Q: The target is a bacterial type II toxin-antitoxin system PemK/MazF family toxin.

Target sequence: MTGSSDQPFIRRDVVLVNFLFSEETGSKRRPVLVLSSPEYHQGRQESVVAAVTSNTRRVLPGDLLMDDWEHAGLPLPSVVTGIIRTIKQGMIERKLGQVSDKDMANVEINLINTLGLKG

Starting antibody Fv, numbered sequentially along each chain: VH: QVQLVQSGAEVKKPGASVKVSCKAFGYTFIHFSIHWVRQAPGQGLEWVGWIDPESGETNYAQKFQGRVTMTRDTSISTAYMELSRLRSDDTAVYYCARGGFEPGILNIWGQGTMVTVSS VL: DIQMTQSPSSVSASVGDRVTIACRASESIDDKLNWYQQRPGKAPQLLIYAASNLYSGVPSRFSGSGSGTDFTLTINSLQPEDFATYYCQQGKELPLTFGGGTKLEIK

Predicted structure:
């Protein structure tokens, strides 16, 4: 891990995750948003994340078009999708930044709706 | 602010070499690829190659294979392109540009460096 | 290598006009087509990525469409600052390749 990986990754972190190698060069790295709490991360190897994409044309229910994508460390206008995955914490290479308070509040509203949770 | 700043114009004789620098500001240099694209006077854009600043891995267009070398110095967030055995048809503006996680998208460009090759 | 053919090579138009620029790839590039604007004496700037996504700060009068091999850039209600050269570029595979450019001139 690089120097930025010495600290635990926490909820709201936008992180770079190393997935399977692509046909292009090297490993395929994709940004994700950490959703799970530090408490969830203790005693296990998993983290719950939302996929992040630069495809802003198709914003489906559960997706959030980010207001503050650049300050979160992303290179292009981006969407926090409603695609929720469990990954191994060891797949996280580095922190790119954090989502803003405004964007995270909206992600949280979308999660409640996506998961059918009661207020 | 995110920007790429290139070294100044160069005048060279045929057979010489030139080394152009590209310094990154406002983002973490190793997070994104650096591409080099050139433009001869009055002509279109031609991709020269790219470098992954983290690993140092490179890929060069076949036309430049054996004459171009791309390097970087991560301690000063700077990429370099060196072109050897210069010919008059190498006269062009040379741009560096930042790619993203989808490396085919060049979202930030340097101001360009004019390289003139004349006897 | 994937060859990109751009047409027309130049367009003469007036402020307020609608302009359409075409780009064709020699083989399918899915939606991996990007558009750049280059004003005289300046570096190119990203306008549209992945066929139809507007980059940050790009006015909504710009739009892109297409997939596979045939793509278009449309400028609705042309403004004085839009007189520039436009390039398409495929981002599917290396080497990255550009169209020949379309010079949009004031008339």
């Amino acid at each position: 891990m690089t120097g930025s990986s010495d600290q635990p990754f926490i909820r709201r972190d936008v992180v770079l995750v190393n997935f399977l190698f692509s046909e292009e060069t090297g490993s395929k790295r994709r940004p994700v948003l950490v959703l799970s709490s530090p408490e969830y991360h203790q005693g296990r190897q998993e983290s719950v994340v939302a996929a992040v994409t630069s495809n802003t044309r198709r914003v489906l229910p559960g997706d959030l078009l980010m207001d503050d994508w650049e300050h979160a460390g992303l290179p292009l206008p981006s969407v926090v999708t409603g695609i929720i995955r469990t990954i191994k914490q060891g797949m996280i290479e580095r922190k790119l930044g954090q989502v803003s308070d405004k964007d995270m509040a909206n992600v949280e509203i979308n999660l409640i709706n996506t998961l059918g949770l009661k207020g | 602010q995110v920007q790429l700043v290139q070294s100044g114009a160069e005048v060279k004789k045929p057979g010489a070499s030139v080394k152009v620098s590209c310094k990154a500001f406002g983002y973490t240099f190793i997070h994104f690829s650096i591409h080099w694209v050139r433009q001869a006077p009055g002509q279109g854009l031609e991709w020269v190659g790219w470098i992954d600043p983290e690993s140092g891995e490179t890929n060069y267009a076949q036309k430049f294979q054996g004459r171009v070398t791309m390097t970087r110095d991560t301690s000063i967030s700077t990429a370099y392109m060196e072109l050897s055995r210069l010919r008059s048809d190498d006269t062009a503006v040379y741009y560096c540009a930042r790619g993203g996680f989808e490396p085919g998208i060049l979202n930030i460009w340097g101001q360009g460096t004019m390289v003139t090759v004349s006897s | 290598d994937i060859q990109m053919t751009q047409s027309p090579s130049s367009v003469s138009a007036s402020v307020g006009d609608r302009v359409t620029i075409a780009c064709r790839a020699s083989e399918s590039i899915d939606d991996k087509l990007n558009w750049y604007q280059q004003r005289p004496g300046k570096a190119p700037q990203l306008l549209i990525y992945a066929a139809s996504n507007l980059y940050s700060g790009v006015p909504s009068r710009f739009s892109g469409s297409g997939s596979g091999t045939d793509f278009t850039l449309t400028i609705n209600s042309l403004q004085p600052e839009d007189f520039a050269t436009y390039y398409c570029q495929q981002g599917k595979e290396l080497p990255l390749t550009f169209g020949g450019g379309t010079k949009l001139e004031i008339k």

A: All structures and binding changes here are computational predictions, not measurements.

Q: VH H31 rests against the target's R94 and L96, VH E54 forms a salt bridge with that arginine, and VH E57 has no stable contact. Does VH H31D + E54Q + E57L weaken or strengthen the association?

A: It is predicted to weaken it sharply, leaving no reliable pose. Losing the salt bridge and putting a charge beside target L96 could both contribute.

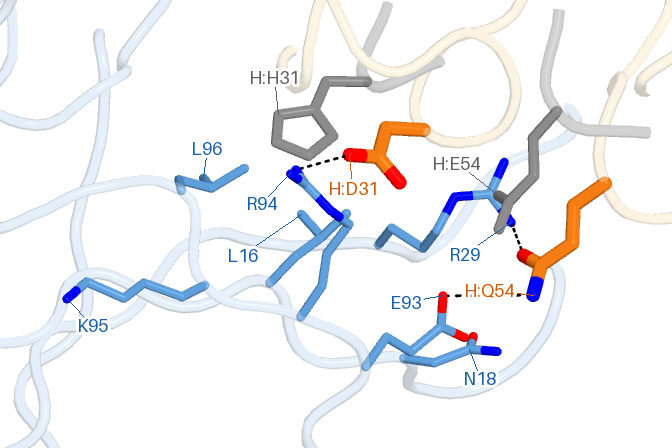
VH H31D + E54Q near target R94 and L96, with old side chains gray, new ones orange and target residues blue. Only one of the repeated predictions is pictured each time, with dashes for its possible hydrogen bonds; the discussion ignores those that don't recur across predictions.

Q: VH W50 and E57 make no lasting contact, while VH R98 grazes target P75. Does VH W50T + E57S + R98W bind better?

A: No, predicted binding is worse. The new tryptophan lies against target P75 and L76, but the pose shifts: VH F101 leaves target L16 and L96, and VH I105 leaves target L76. These losses may outweigh gains such as a salt bridge from VH D52 to target R29.

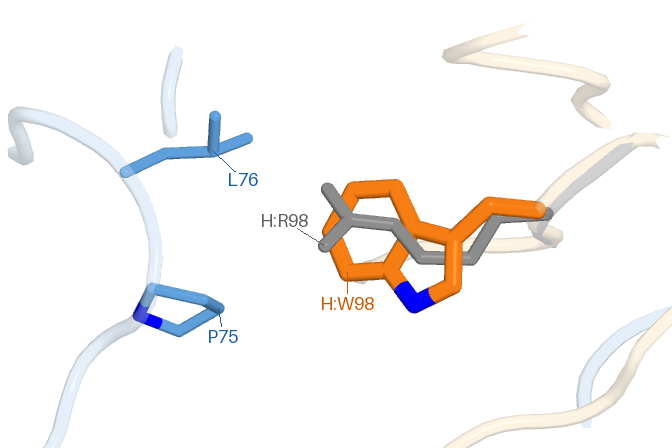
VH R98W by target P75 and L76, with the old binder laid onto the new pose.

Q: VL Y49 hydrogen-bonds to the target backbone at S54 and P77, packing against both and L76. VH E54 pairs with target R94. Does VH E54Q + VL Y49H strengthen the hold?

A: No, the modelled hold weakens. Glutamine keeps only a hydrogen bond to target R94, and histidine loses both backbone bonds and the packing on target P77, probably for lack of reach. Either mutation could be responsible.

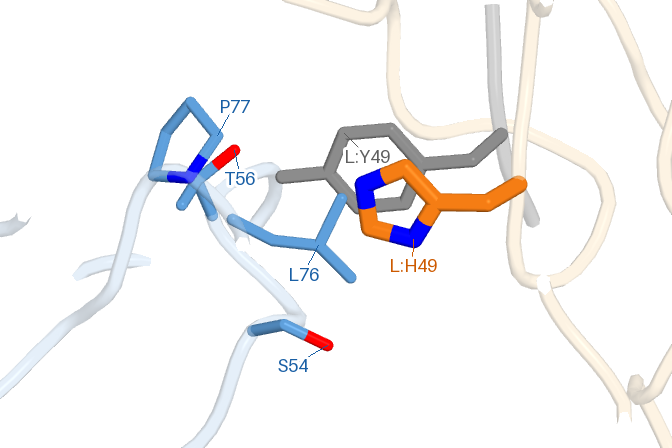
VL Y49H beside target S54, L76 and P77.

Q: VH N107 hydrogen-bonds to the backbone of target P75. Does binding survive VH N107S intact?

A: Yes, and it is predicted to improve, so this becomes the parent. Serine only brushes target P75 and L76, but VH R98 now packs against that proline and bonds to its backbone, while VH F101 gains target L74. The smaller residue seems to make room for the arginine.

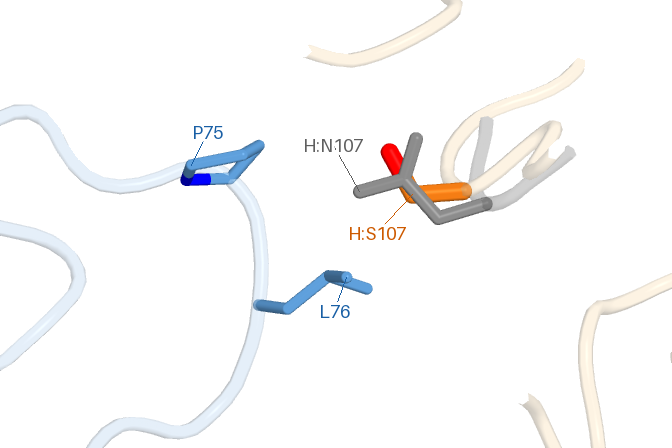
VH N107S near target P75 and L76.

Q: VL Y55 lies against target L76 and P77. Does VL Y55I weaken or strengthen the association?

A: It weakens it greatly in the prediction, and no dependable pose emerges. Branched isoleucine probably cannot replace a flat aromatic ring against leucine and proline.

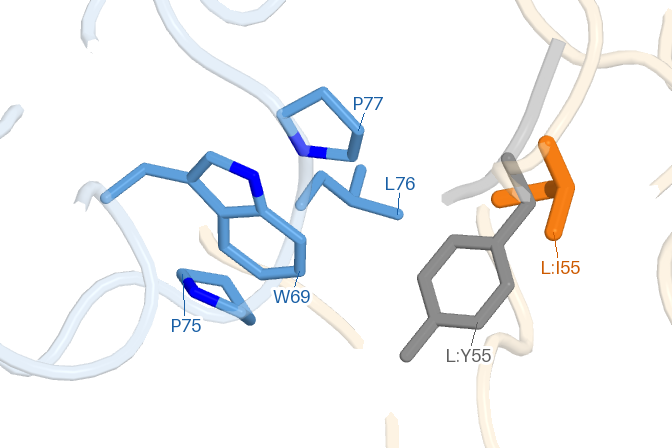
VL Y55I with target W69, L76 and P77.

Q: In this parent, VH H31 touches target L96. Does VH H31E make a better binder?

A: No, computed binding is far worse, with no trustworthy pose. Both acids tried here accompany large losses, suggesting that negative charge is poorly tolerated beside this leucine.

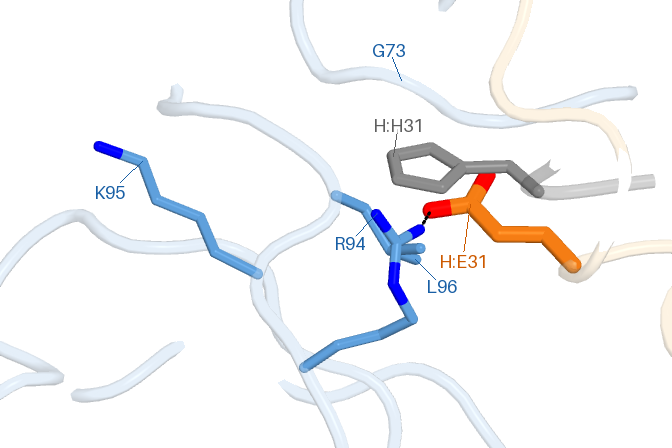
VH H31E near target R94, K95 and L96.

Q: VL N53 hydrogen-bonds to the backbone of target T56. Does VL N53L tighten the hold?

A: No, predicted binding gets much weaker. Leucine packs against target N55 and R57, but its side chain cannot hydrogen-bond, and VL Y49 stops packing against target P77. New contacts, including a salt bridge from VL D31 to target R57, apparently cannot compensate.

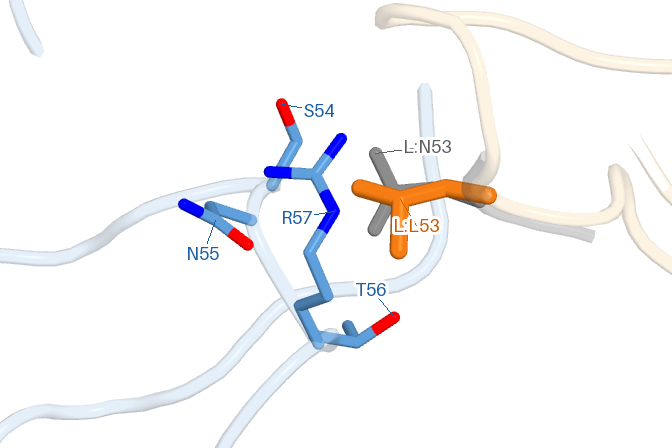
VL N53L beside target N55, T56 and R57.

Q: VH E54 pairs with target R94 but sits near the like-charged E93. VH F101 contacts target L16, P31, L74, P75 and L96. Does binding survive VH E54D + F101L?

A: Yes, and it improves in the prediction, so both carry forward. The shorter aspartate keeps the salt bridge without the close approach to target E93, which may ease repulsion. Leucine covers the same nonpolar patch except target L74. Neither mutation can be credited alone.

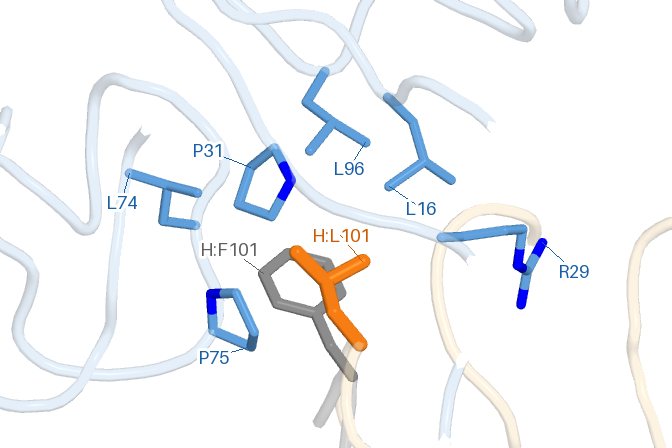
VH F101L among target L16, P31, P75 and L96.

Q: VH G100 just skims target P75. Does VH G100A weaken or strengthen the association?

A: Neither, by the prediction, so the parent stays. The added methyl meets target P75 and L76, where there seems to be room but little to gain.

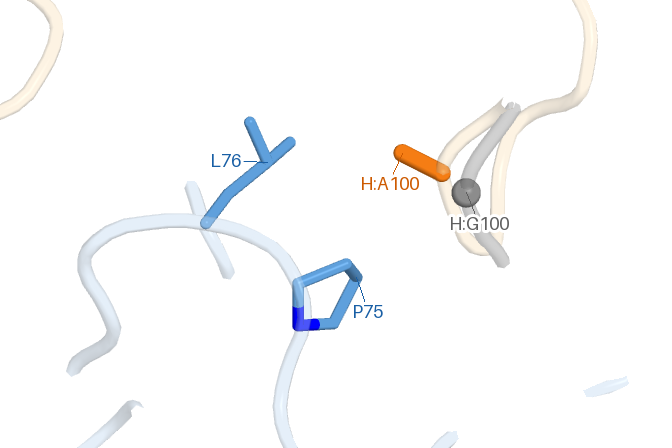
VH G100A next to target P75 and L76.

Q: VH H31 sits against target L96, and VL Y55 against target L76 and P77. Does VH H31W + VL Y55W bind better?

A: No, it is expected to bind far worse, and its placement is uncertain. Tryptophan may be too bulky at one or both sites.

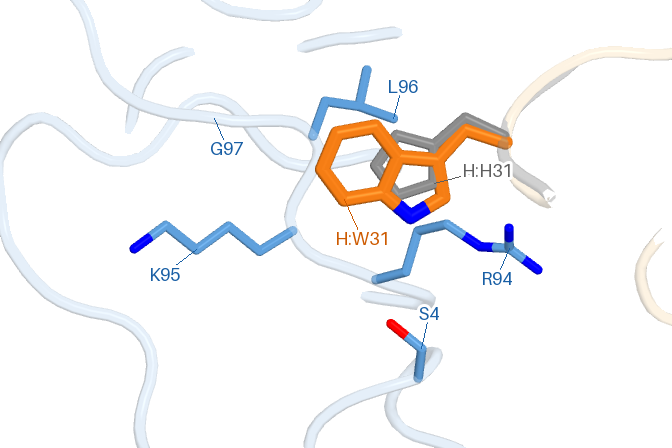
VH H31W near target R94 and L96, with the variant laid onto the parent's pose.

Q: VH R98 bonds to the backbone of target P75, VH I105 contacts target L76, and the backbone of VL S52 bonds to target R57. Does VH R98V + VH I105W + VL S52D strengthen the hold?

A: No, computed binding drops steeply, with no convincing pose. Valine cannot supply arginine's hydrogen bond, and tryptophan may crowd target L76, but the effects cannot be separated.

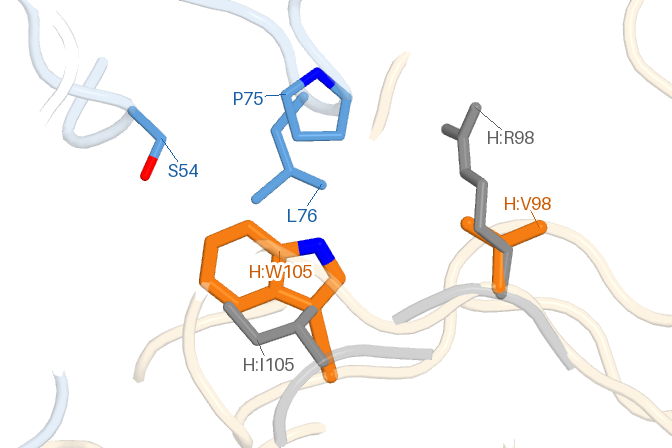
VH R98V + I105W by target P75 and L76, with the variant laid onto the parent's pose.

Q: VH R98 and VL N53 bond to the target backbone at P75 and T56 respectively, while VH S107 lightly touches target P75 and L76. Does binding survive VH R98K + VH S107A + VL N53V?

A: No, it is predicted to weaken severely, and the pose is unresolved. Valine, like leucine earlier, removes the amide of VL N53, a plausible cause. Lysine may also miss arginine's bonding geometry despite keeping its charge.

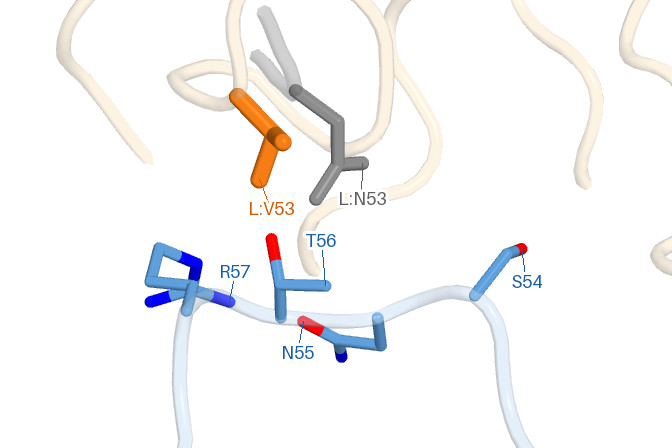
VL N53V alongside target N55, T56 and R57.

Q: VL D30 has no consistent contact, and VL S56 rests on target W69. Does VL D30T + S56M weaken or strengthen the association?

A: It weakens the modelled association greatly, with no reliable placement. Methionine may be too long for the space beside the tryptophan, though the other mutation could contribute.

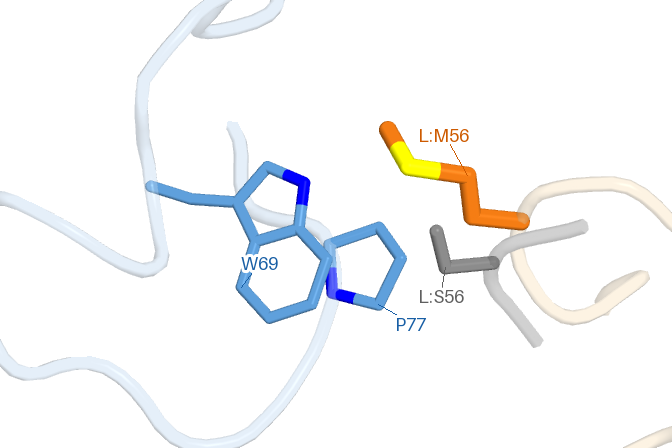
VL S56M near target W69 and P77.

Q: At that same contact with target W69, does VL S56V alone improve binding?

A: No, predicted binding is far worse. Valine still touches the tryptophan, so the contacts do not explain the loss. Both replacements are larger and less polar than serine, which hints at what this position prefers.

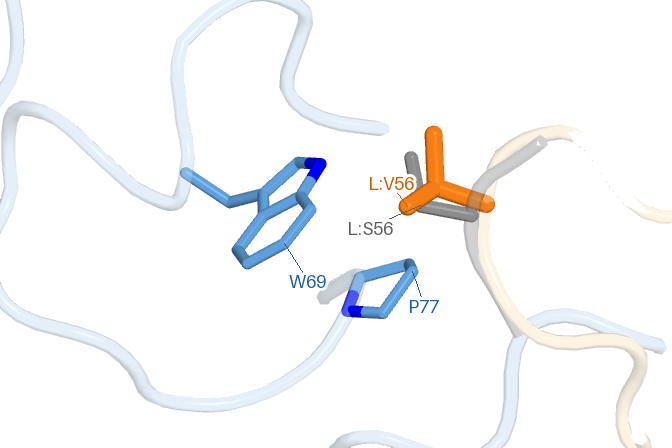
VL S56V near target W69 and P77.

Q: VH E102 and VL L94 lack stable contacts, and VL S52 bonds through its backbone to target R57. Does VH E102D + VL S52A + VL L94E strengthen the hold?

A: Yes, predicted binding strengthens, and all three enter the parent. VH D102 gains a hydrogen bond to target S54, VL A52 packs against target R57 in place of the backbone bond, and VL E94 finds no steady partner. The shorter acid may be better positioned, but its contribution is not isolated.

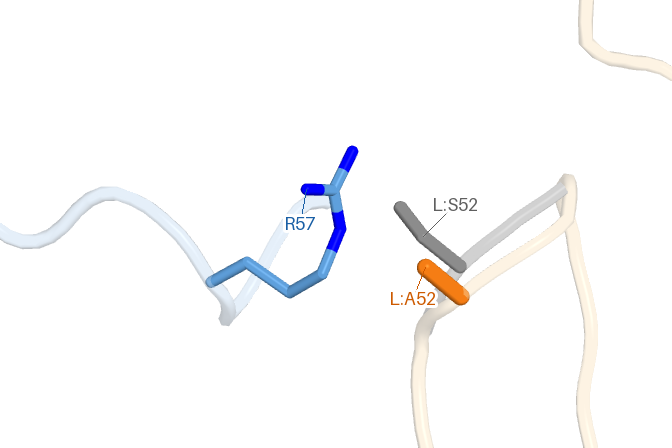
VL S52A beside target R57.

Q: VH L101 contacts target L16, P31 and P75, VH D102 bonds to target S54, and VH I105 touches target L76. Does binding survive VH L101V + D102G + I105F?

A: No, it weakens drastically in the prediction, with no credible pose. Valine may fall short of the nonpolar patch, glycine removes the bonding side chain and may loosen the loop, and phenylalanine may crowd its neighbours.

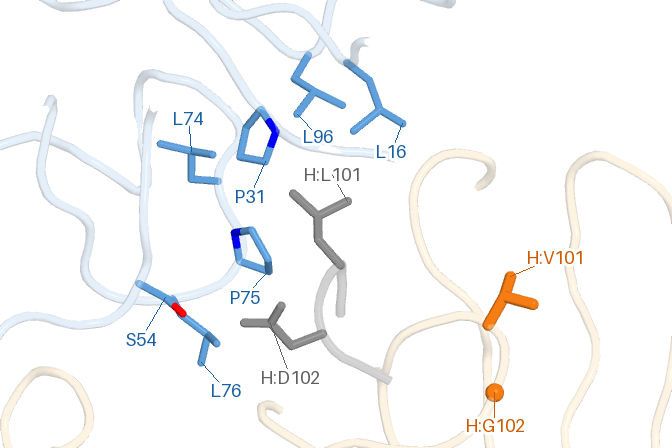
VH L101V + D102G near target L16, P31, S54 and P75, with the variant laid onto the parent's pose.

Q: VH G100 still only grazes target P75. Does VH G100A weaken or strengthen this parent's association?

A: Neither, as computed binding stays about level, and glycine is kept. Alanine again meets target P75 and L76, so added contact need not bring a benefit.

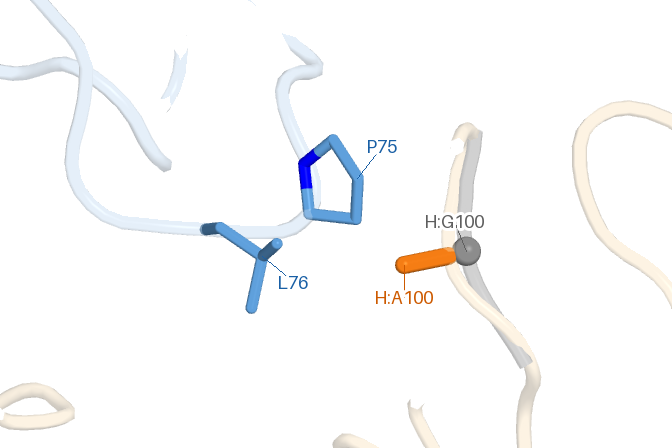
VH G100A with target P75 and L76.

Q: Which design comes out best overall?

A: The one carrying VH E54D + F101L + E102D + N107S and VL S52A + L94E. It is predicted to bind far better than the start, with a confidently modelled interface.

Its sequence: VH: QVQLVQSGAEVKKPGASVKVSCKAFGYTFIHFSIHWVRQAPGQGLEWVGWIDPDSGETNYAQKFQGRVTMTRDTSISTAYMELSRLRSDDTAVYYCARGGLDPGILSIWGQGTMVTVSS VL: DIQMTQSPSSVSASVGDRVTIACRASESIDDKLNWYQQRPGKAPQLLIYAAANLYSGVPSRFSGSGSGTDFTLTINSLQPEDFATYYCQQGKEEPLTFGGGTKLEIK

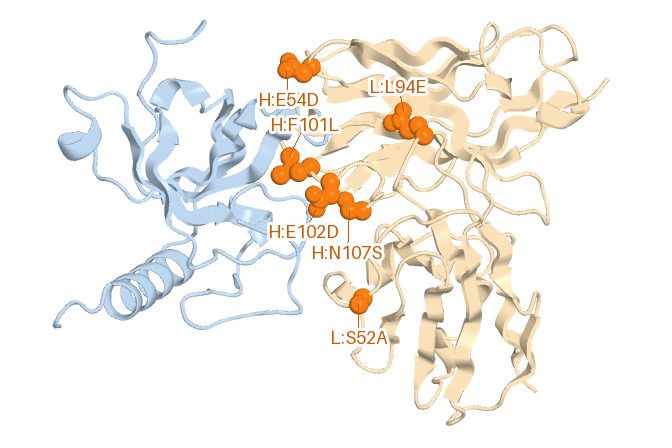
The whole final complex, with the target pale blue, the binder pale orange and side chains that differ from the start as orange spheres.

Q: What does this target want from a binder?

A: The predictions favor nonpolar cover over the target's P75, L76 and P77 loop, supplied by VH F32, VH I105 and the tyrosines VL Y49 and Y55. VH L101 extends that cover to target L16 and P31, with VH H31 against target L96 and the small VL S56 against target W69.

They also favor polar side chains that reach the target backbone: VH R98 to P75, VL Y49 to S54 and P77, and VL N53 to T56. Serine at VH 107 appears to let that arginine engage. Short acids at VH 54 and 102 suit target R94 and S54, and alanine at VL 52 fits against target R57, though each arrives with other mutations.

They argue against an acid at VH 31, a nonpolar residue at VL 53, isoleucine at VL 55 and larger nonpolar residues at VL 56. Every variant adding a tryptophan also fares worse, although none tests one alone.